Mutating a nanobody against a TonB-dependent receptor plug domain

The target was a TonB-dependent receptor plug domain-containing protein from a Gemmatimonadota bacterium.

Target sequence: MRPHKLNRSMVASFALALGLAGCAAAGGAGMGGGSANELLAEDFTPDMQVLTLYQAVQRLRPAWLRGRGGQNPRVYVDGVMRGGLDELEALRVDQVQGAERMSPSDATTRYGTDHGGGVIFVLLRR

Starting nanobody, numbered sequentially along the chain: QLQLVESGGGLVQAGGSLRLSCTASGFGLRMGWFRQGPGKEREFVASINTIDGSTYYADSVKGRFTISRDNAKNTLYLQMNSLKSEDTAVYYCAASELPLPRGASREEYYLYWGKGTRVTVSS

All structures and binding effects described here came from computer predictions, not laboratory measurements.

The first trial changed binder arginine 106 to proline. The arginine had formed a salt bridge with target Glu42. Computed binding went down sharply, and the starting nanobody remained the working design. The mutant could not be placed reliably on the target. Proline removed the positive charge and may also have distorted the loop.

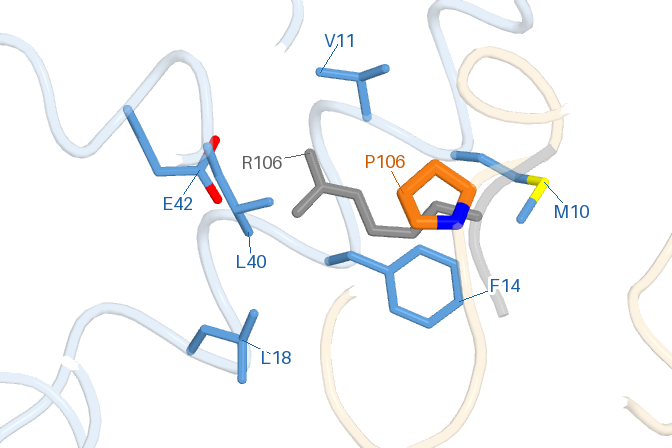
Arginine 106 to proline, overlaid on the earlier pose near target Leu40 and Glu42, with the old side chain gray, the new one orange and target residues blue. Throughout, dashed lines are the polar contacts of just the one model drawn; some don't hold up in repeat predictions, and the text doesn't count them.

Trial 2 changed binder glutamate 108, which rested against target Gln97, to lysine. The mutant ranked lower than the working design. Lysine kept that contact and added a backbone hydrogen bond to target Arg126, so the contacts did not explain the drop.

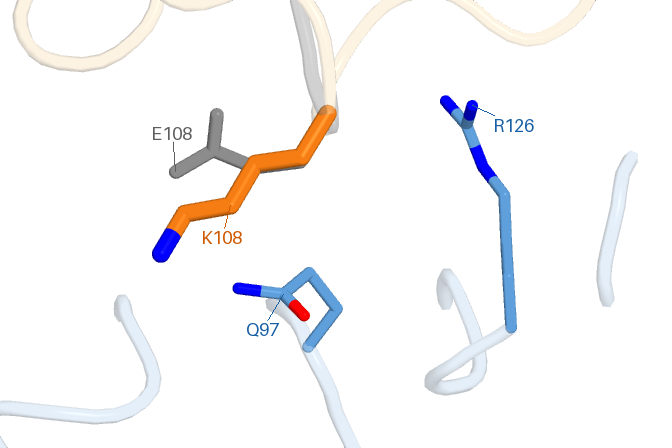
Glutamate 108 to lysine, overlaid on the new pose beside target Gln97 and Arg126.

Trial 3 mutated binder leucine 100 to isoleucine. The leucine had touched target Glu38, Leu40 and Glu100, with a backbone hydrogen bond to the last. Predicted binding was about the same, and leucine stayed. These contacts survived a shift in pose, suggesting that side-chain branching mattered little.

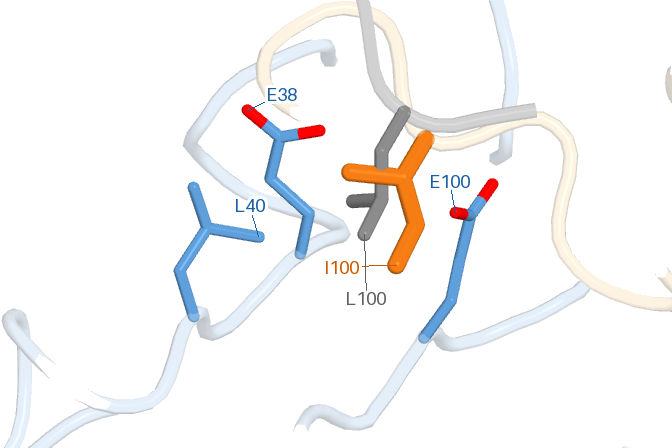
Leucine 100 to isoleucine, overlaid on the new pose with target Glu38, Leu40 and Glu100.

Trial 4 changed binder tyrosine 110, which had no consistent target contact, to serine. The mutant scored far below the working design and had no dependable pose. The ring may have supported the nanobody's own binding loop, a job too large for serine.

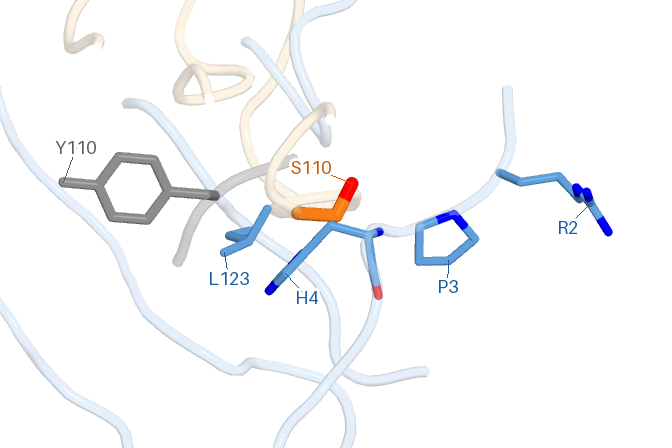
Tyrosine 110 to serine, overlaid on the earlier pose with target Arg2, Pro3, His4 and Leu123.

Trial 5 mutated binder leucine 29 to asparagine. The leucine had lain against target Met102, Arg110 and Phe121. This variant was predicted to bind better and became the working design. The pose shifted, Asn29 hydrogen-bonded to target Arg110 and Tyr111, and binder Thr50 gained a hydrogen bond to the same arginine. An amide can both donate and accept hydrogen bonds, which probably suited these polar partners better than a hydrocarbon did.

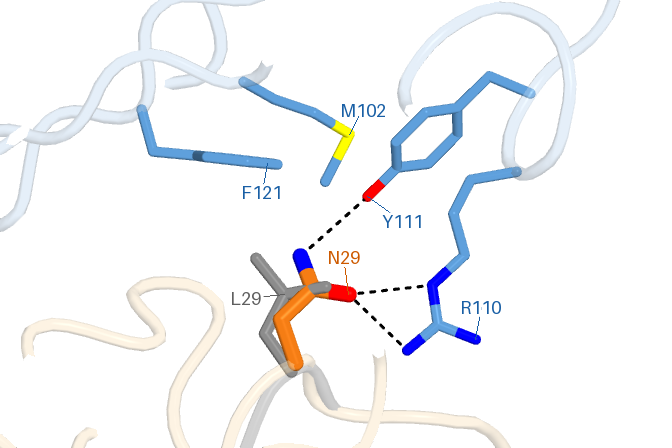
Leucine 29 to asparagine, with target Met102, Arg110, Tyr111 and Phe121.

In trial 6, binder glutamate 97, then touching target Gly79 and Phe121, was changed to alanine. The ranking hardly moved, and the mutation was not kept. Alanine only grazed those residues, so the glutamate's packing apparently contributed little.

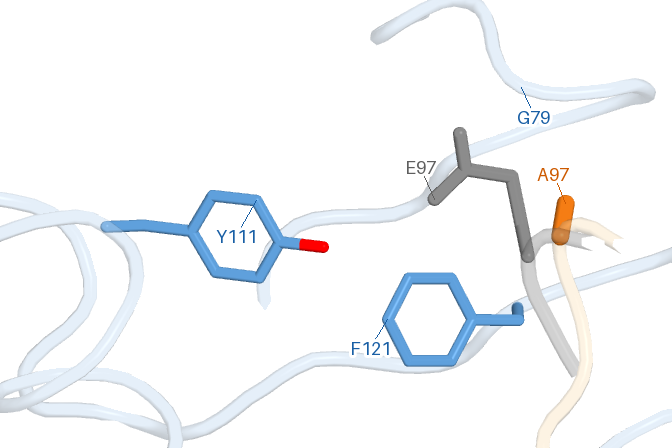
Glutamate 97 to alanine, with target Gly79, Tyr111 and Phe121.

Trial 7 tested binder glutamate 108 to lysine with Asn29 in place. The glutamate still lay against target Gln97. Computed binding went down. Lysine held that contact, but binder Leu98 lost its packing against target Glu100, and binder Tyr109 lost a hydrogen bond to the backbone of target Ala41, hinting at a disturbed loop.

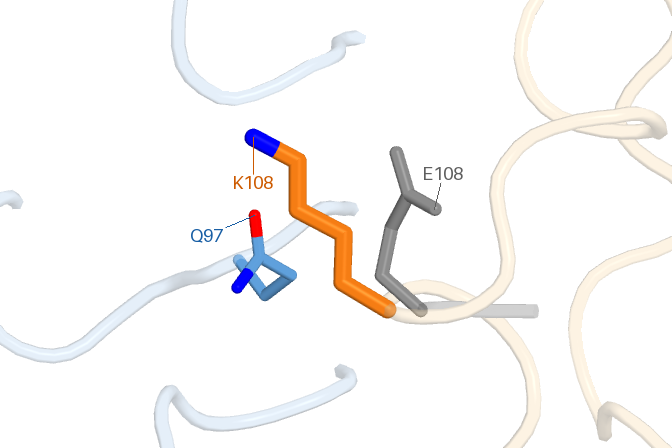
Glutamate 108 to lysine, beside target Gln97.

Trial 8 changed binder proline 101 to arginine. The proline had only brushed target Glu38 and Glu100. The variant was predicted to bind far more tightly and became the working design, now carrying Asn29 and Arg101. The arginine met target Gly34 and made a backbone hydrogen bond to target Glu38. Binder Pro99 also reached target Phe121, while binder Arg102 stopped packing against Glu38. Proline restricts the backbone and lacks an amide hydrogen, so replacing it probably let the loop pair better with this target strand. A positive charge may also have suited the acidic surroundings.

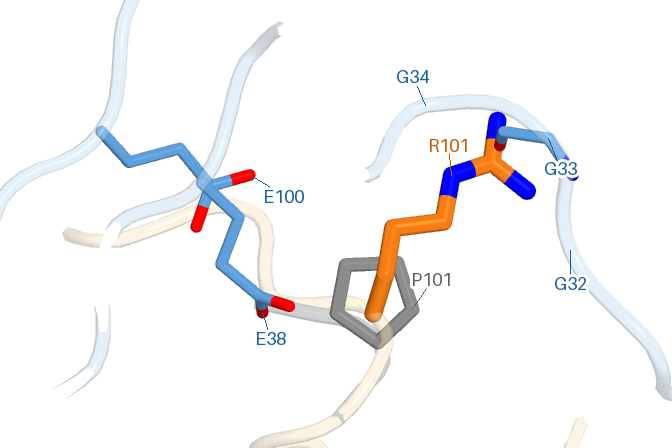
Proline 101 to arginine, with target Gly34, Glu38 and Glu100.

Trial 9 introduced binder glutamate 108 to lysine into this new background, where the glutamate again touched target Gln97. The mutant scored below the working design, although its contacts were unchanged. With the same result in three backgrounds, the charge reversal itself seemed a likelier cause than any particular lost contact.

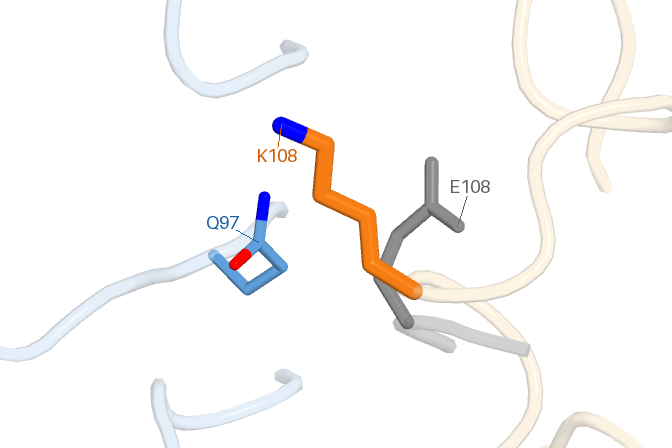
Glutamate 108 to lysine, next to target Gln97.

Trial 10 mutated binder leucine 100, whose backbone hydrogen-bonded to target Glu100, to tyrosine. Computed binding stayed roughly level, and leucine was retained. Tyrosine kept that bond, packed against target Asn37, Glu38 and Glu100, and bonded to the backbone of target Arg101. However, binder Arg101, Arg102 and Gly103 lost hydrogen bonds to target Glu38, so gains and losses may have cancelled.

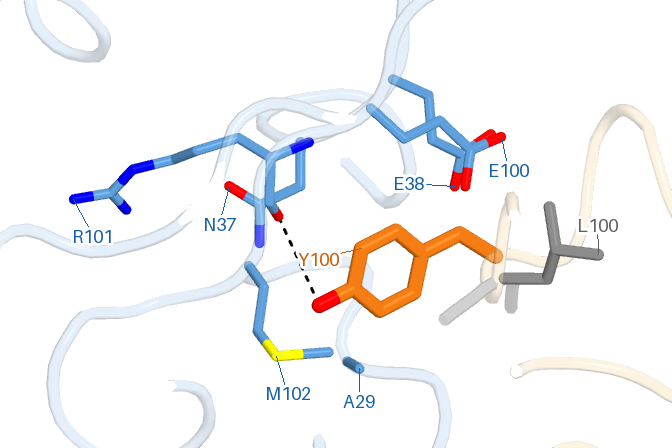
Leucine 100 to tyrosine, with target Asn37, Glu38, Glu100 and Arg101.

Trial 11 changed binder tyrosine 112 to proline. The tyrosine had made only glancing contact with target Asp78 and Gly79. The mutant was predicted to bind worse. Proline found no stable partner, binder Leu111 came away from target Asp78 and Leu123, and binder Thr50 lost its bond to target Arg110. The rigid residue probably altered the base of the loop.

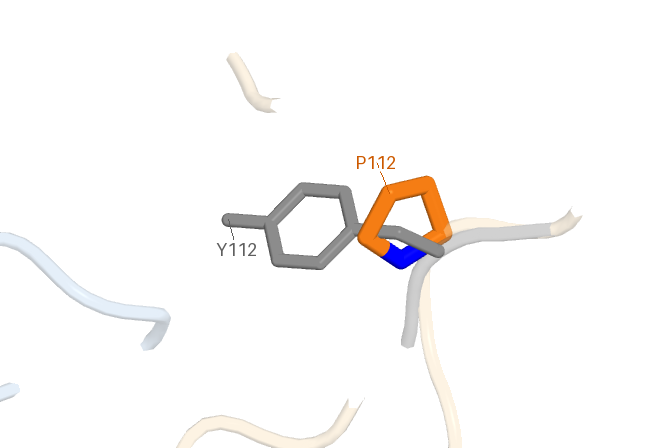
Tyrosine 112 to proline, overlaid on the new pose, with no target residue near enough to draw.

In trial 12, binder glycine 103, whose backbone hydrogen-bonded to target Glu38, was mutated to valine. This variant ranked far lower. Valine touched target Leu40, but the glycine's bond disappeared, as did the bond from binder Arg102 to the Glu38 backbone. A branched side chain likely prevented the close approach or backbone shape that glycine allowed.

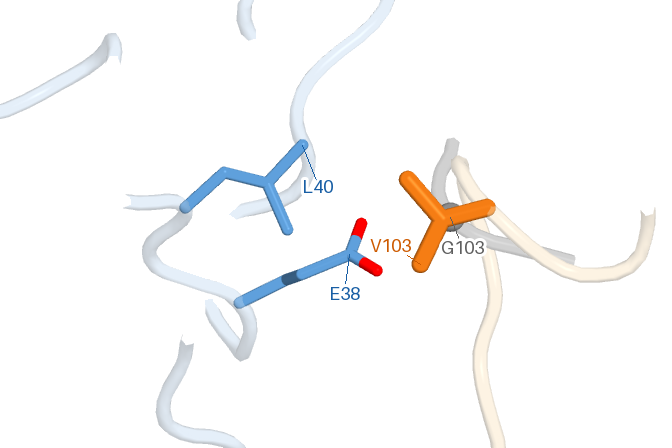
Glycine 103 to valine, with target Glu38 and Leu40.

Trial 13 changed binder glutamate 97, which sat against target Gly79, to arginine. Computed binding went down steeply. Arginine contacted target Asp78 and Gly79, binder Leu111 gained a backbone bond to target Arg126, and binder Asn29 lost its bond to target Tyr111. Since alanine had been tolerated, the added bulk or positive charge was a more plausible cause than removal of the acid.

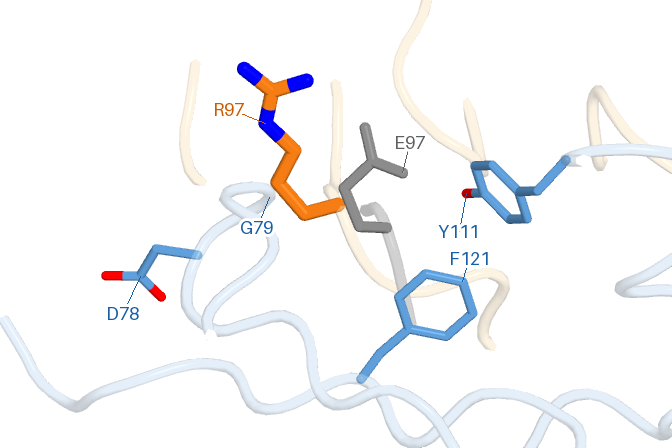
Glutamate 97 to arginine, with target Asp78, Gly79, Tyr111 and Phe121.

Trial 14 mutated binder leucine 111 to threonine. The leucine had leaned on target Asp78 and Leu123. The variant scored about level with the working design and was not adopted. Threonine scarcely reached target Leu123 and Arg126, but new packing by binder Glu97 and Leu98 may have compensated. The bond from binder Asn29 to target Tyr111 vanished here too, so its loss alone probably did not explain the previous trial.

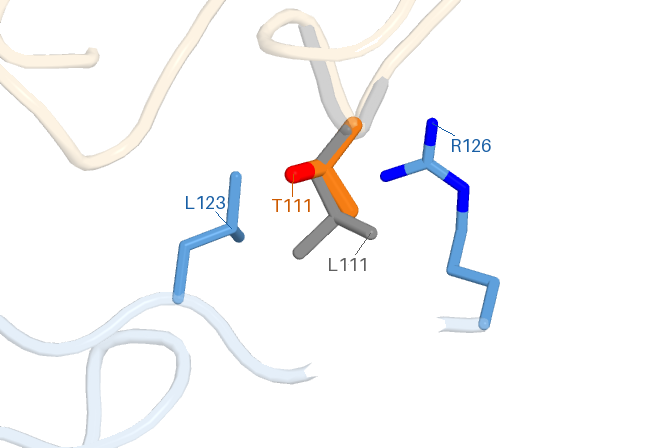
Leucine 111 to threonine, overlaid on the new pose with target Leu123 and Arg126.

Trial 15 changed binder isoleucine 51, which touched target Met102 and Asp106, to valine. Predicted binding was essentially unchanged, and isoleucine stayed. Valine met target Asp106 and Arg110, and binder Thr50 added a backbone bond to that arginine, apparently an even trade.

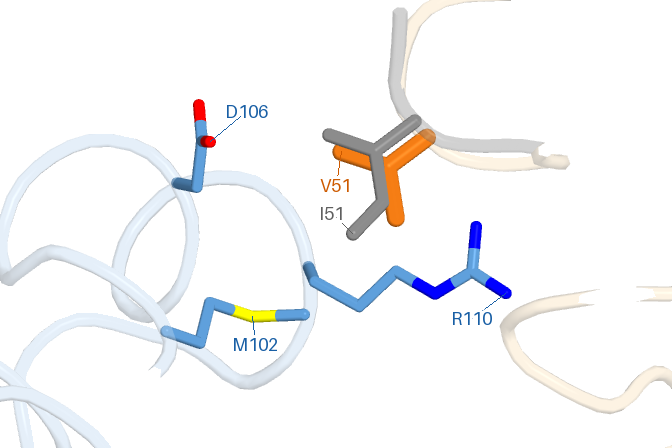
Isoleucine 51 to valine, with target Met102, Asp106 and Arg110.

Trial 16 mutated binder glycine 103, with its backbone bond to target Glu38, to lysine. The mutant was predicted to bind much more weakly. Lysine touched target Leu40 and formed a salt bridge with target Glu42, but binder Arg106 lost its own bridge to that residue. As with valine, hydrogen bonds from binder positions 102 and 103 to Glu38 were lost, again suggesting a need for glycine.

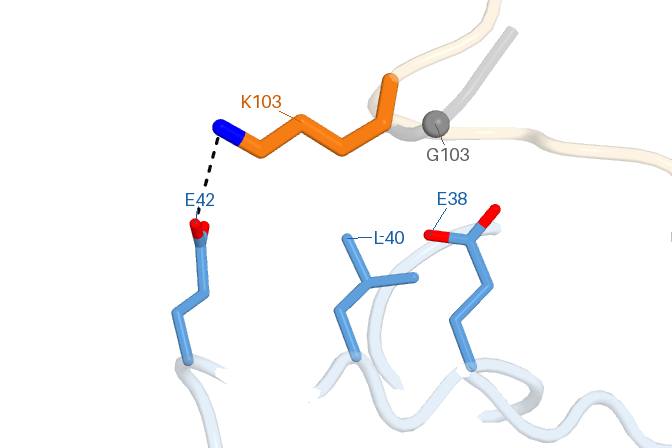
Glycine 103 to lysine, with target Glu38, Leu40 and Glu42.

Trial 17 changed binder threonine 50, which hydrogen-bonded to target Arg110, to lysine. This variant scored far below the working design. The bond gave way to a positive charge close to the arginine, and the two probably repelled each other.

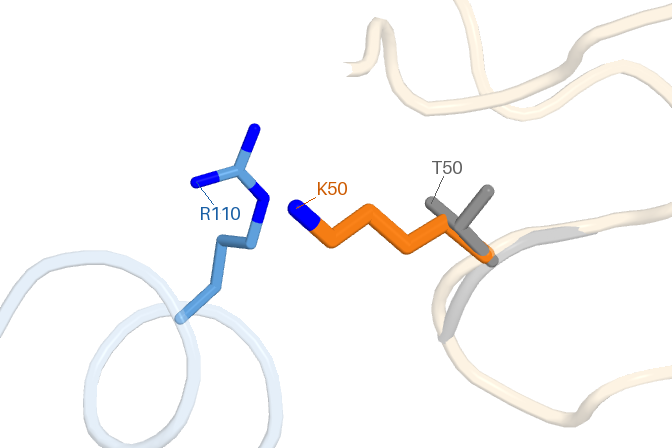
Threonine 50 to lysine, beside target Arg110.

The best design overall combined leucine 29 to asparagine with proline 101 to arginine. It ranked far higher than the starting nanobody, and its interface was predicted with moderate confidence.

Final sequence: QLQLVESGGGLVQAGGSLRLSCTASGFGNRMGWFRQGPGKEREFVASINTIDGSTYYADSVKGRFTISRDNAKNTLYLQMNSLKSEDTAVYYCAASELPLRRGASREEYYLYWGKGTRVTVSS

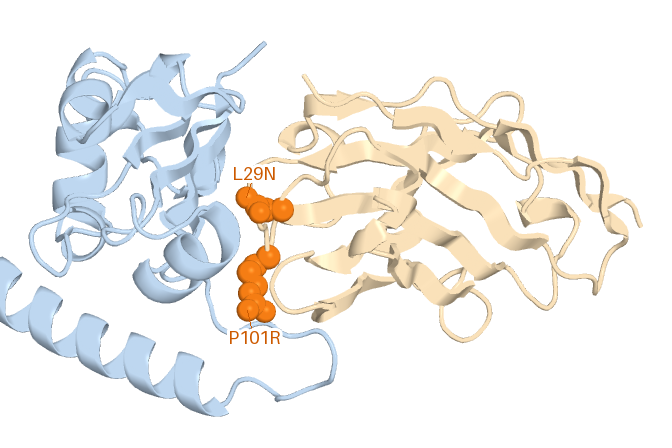
The final complex, with the target pale blue, the binder pale orange and the side chains that differ from the start as orange spheres.

Taken together, the predictions favored a binder loop whose backbone could hydrogen-bond to target Glu38 and Glu100, with arginine rather than proline at position 101 and glycine at 103. Binder Arg102 and Arg106 supplied positive charge for target Glu38, Asp43 and Glu42. Binder Leu98, Pro99 and Tyr109 covered the hydrophobic target residues Leu40, Phe121 and Leu123, although no mutation tested that packing directly. Around target Arg110 and Tyr111, the preference was for neutral polar side chains, namely binder Asn29 and Thr50. Binder positions 51, 100 and 111 tolerated the replacements tried.

The predictions disfavored positive charge at binder positions 50, 97 and 108, proline at 106 or 112, a bulky residue at 103, and serine in place of Tyr110, even though that tyrosine made no lasting contact with the target.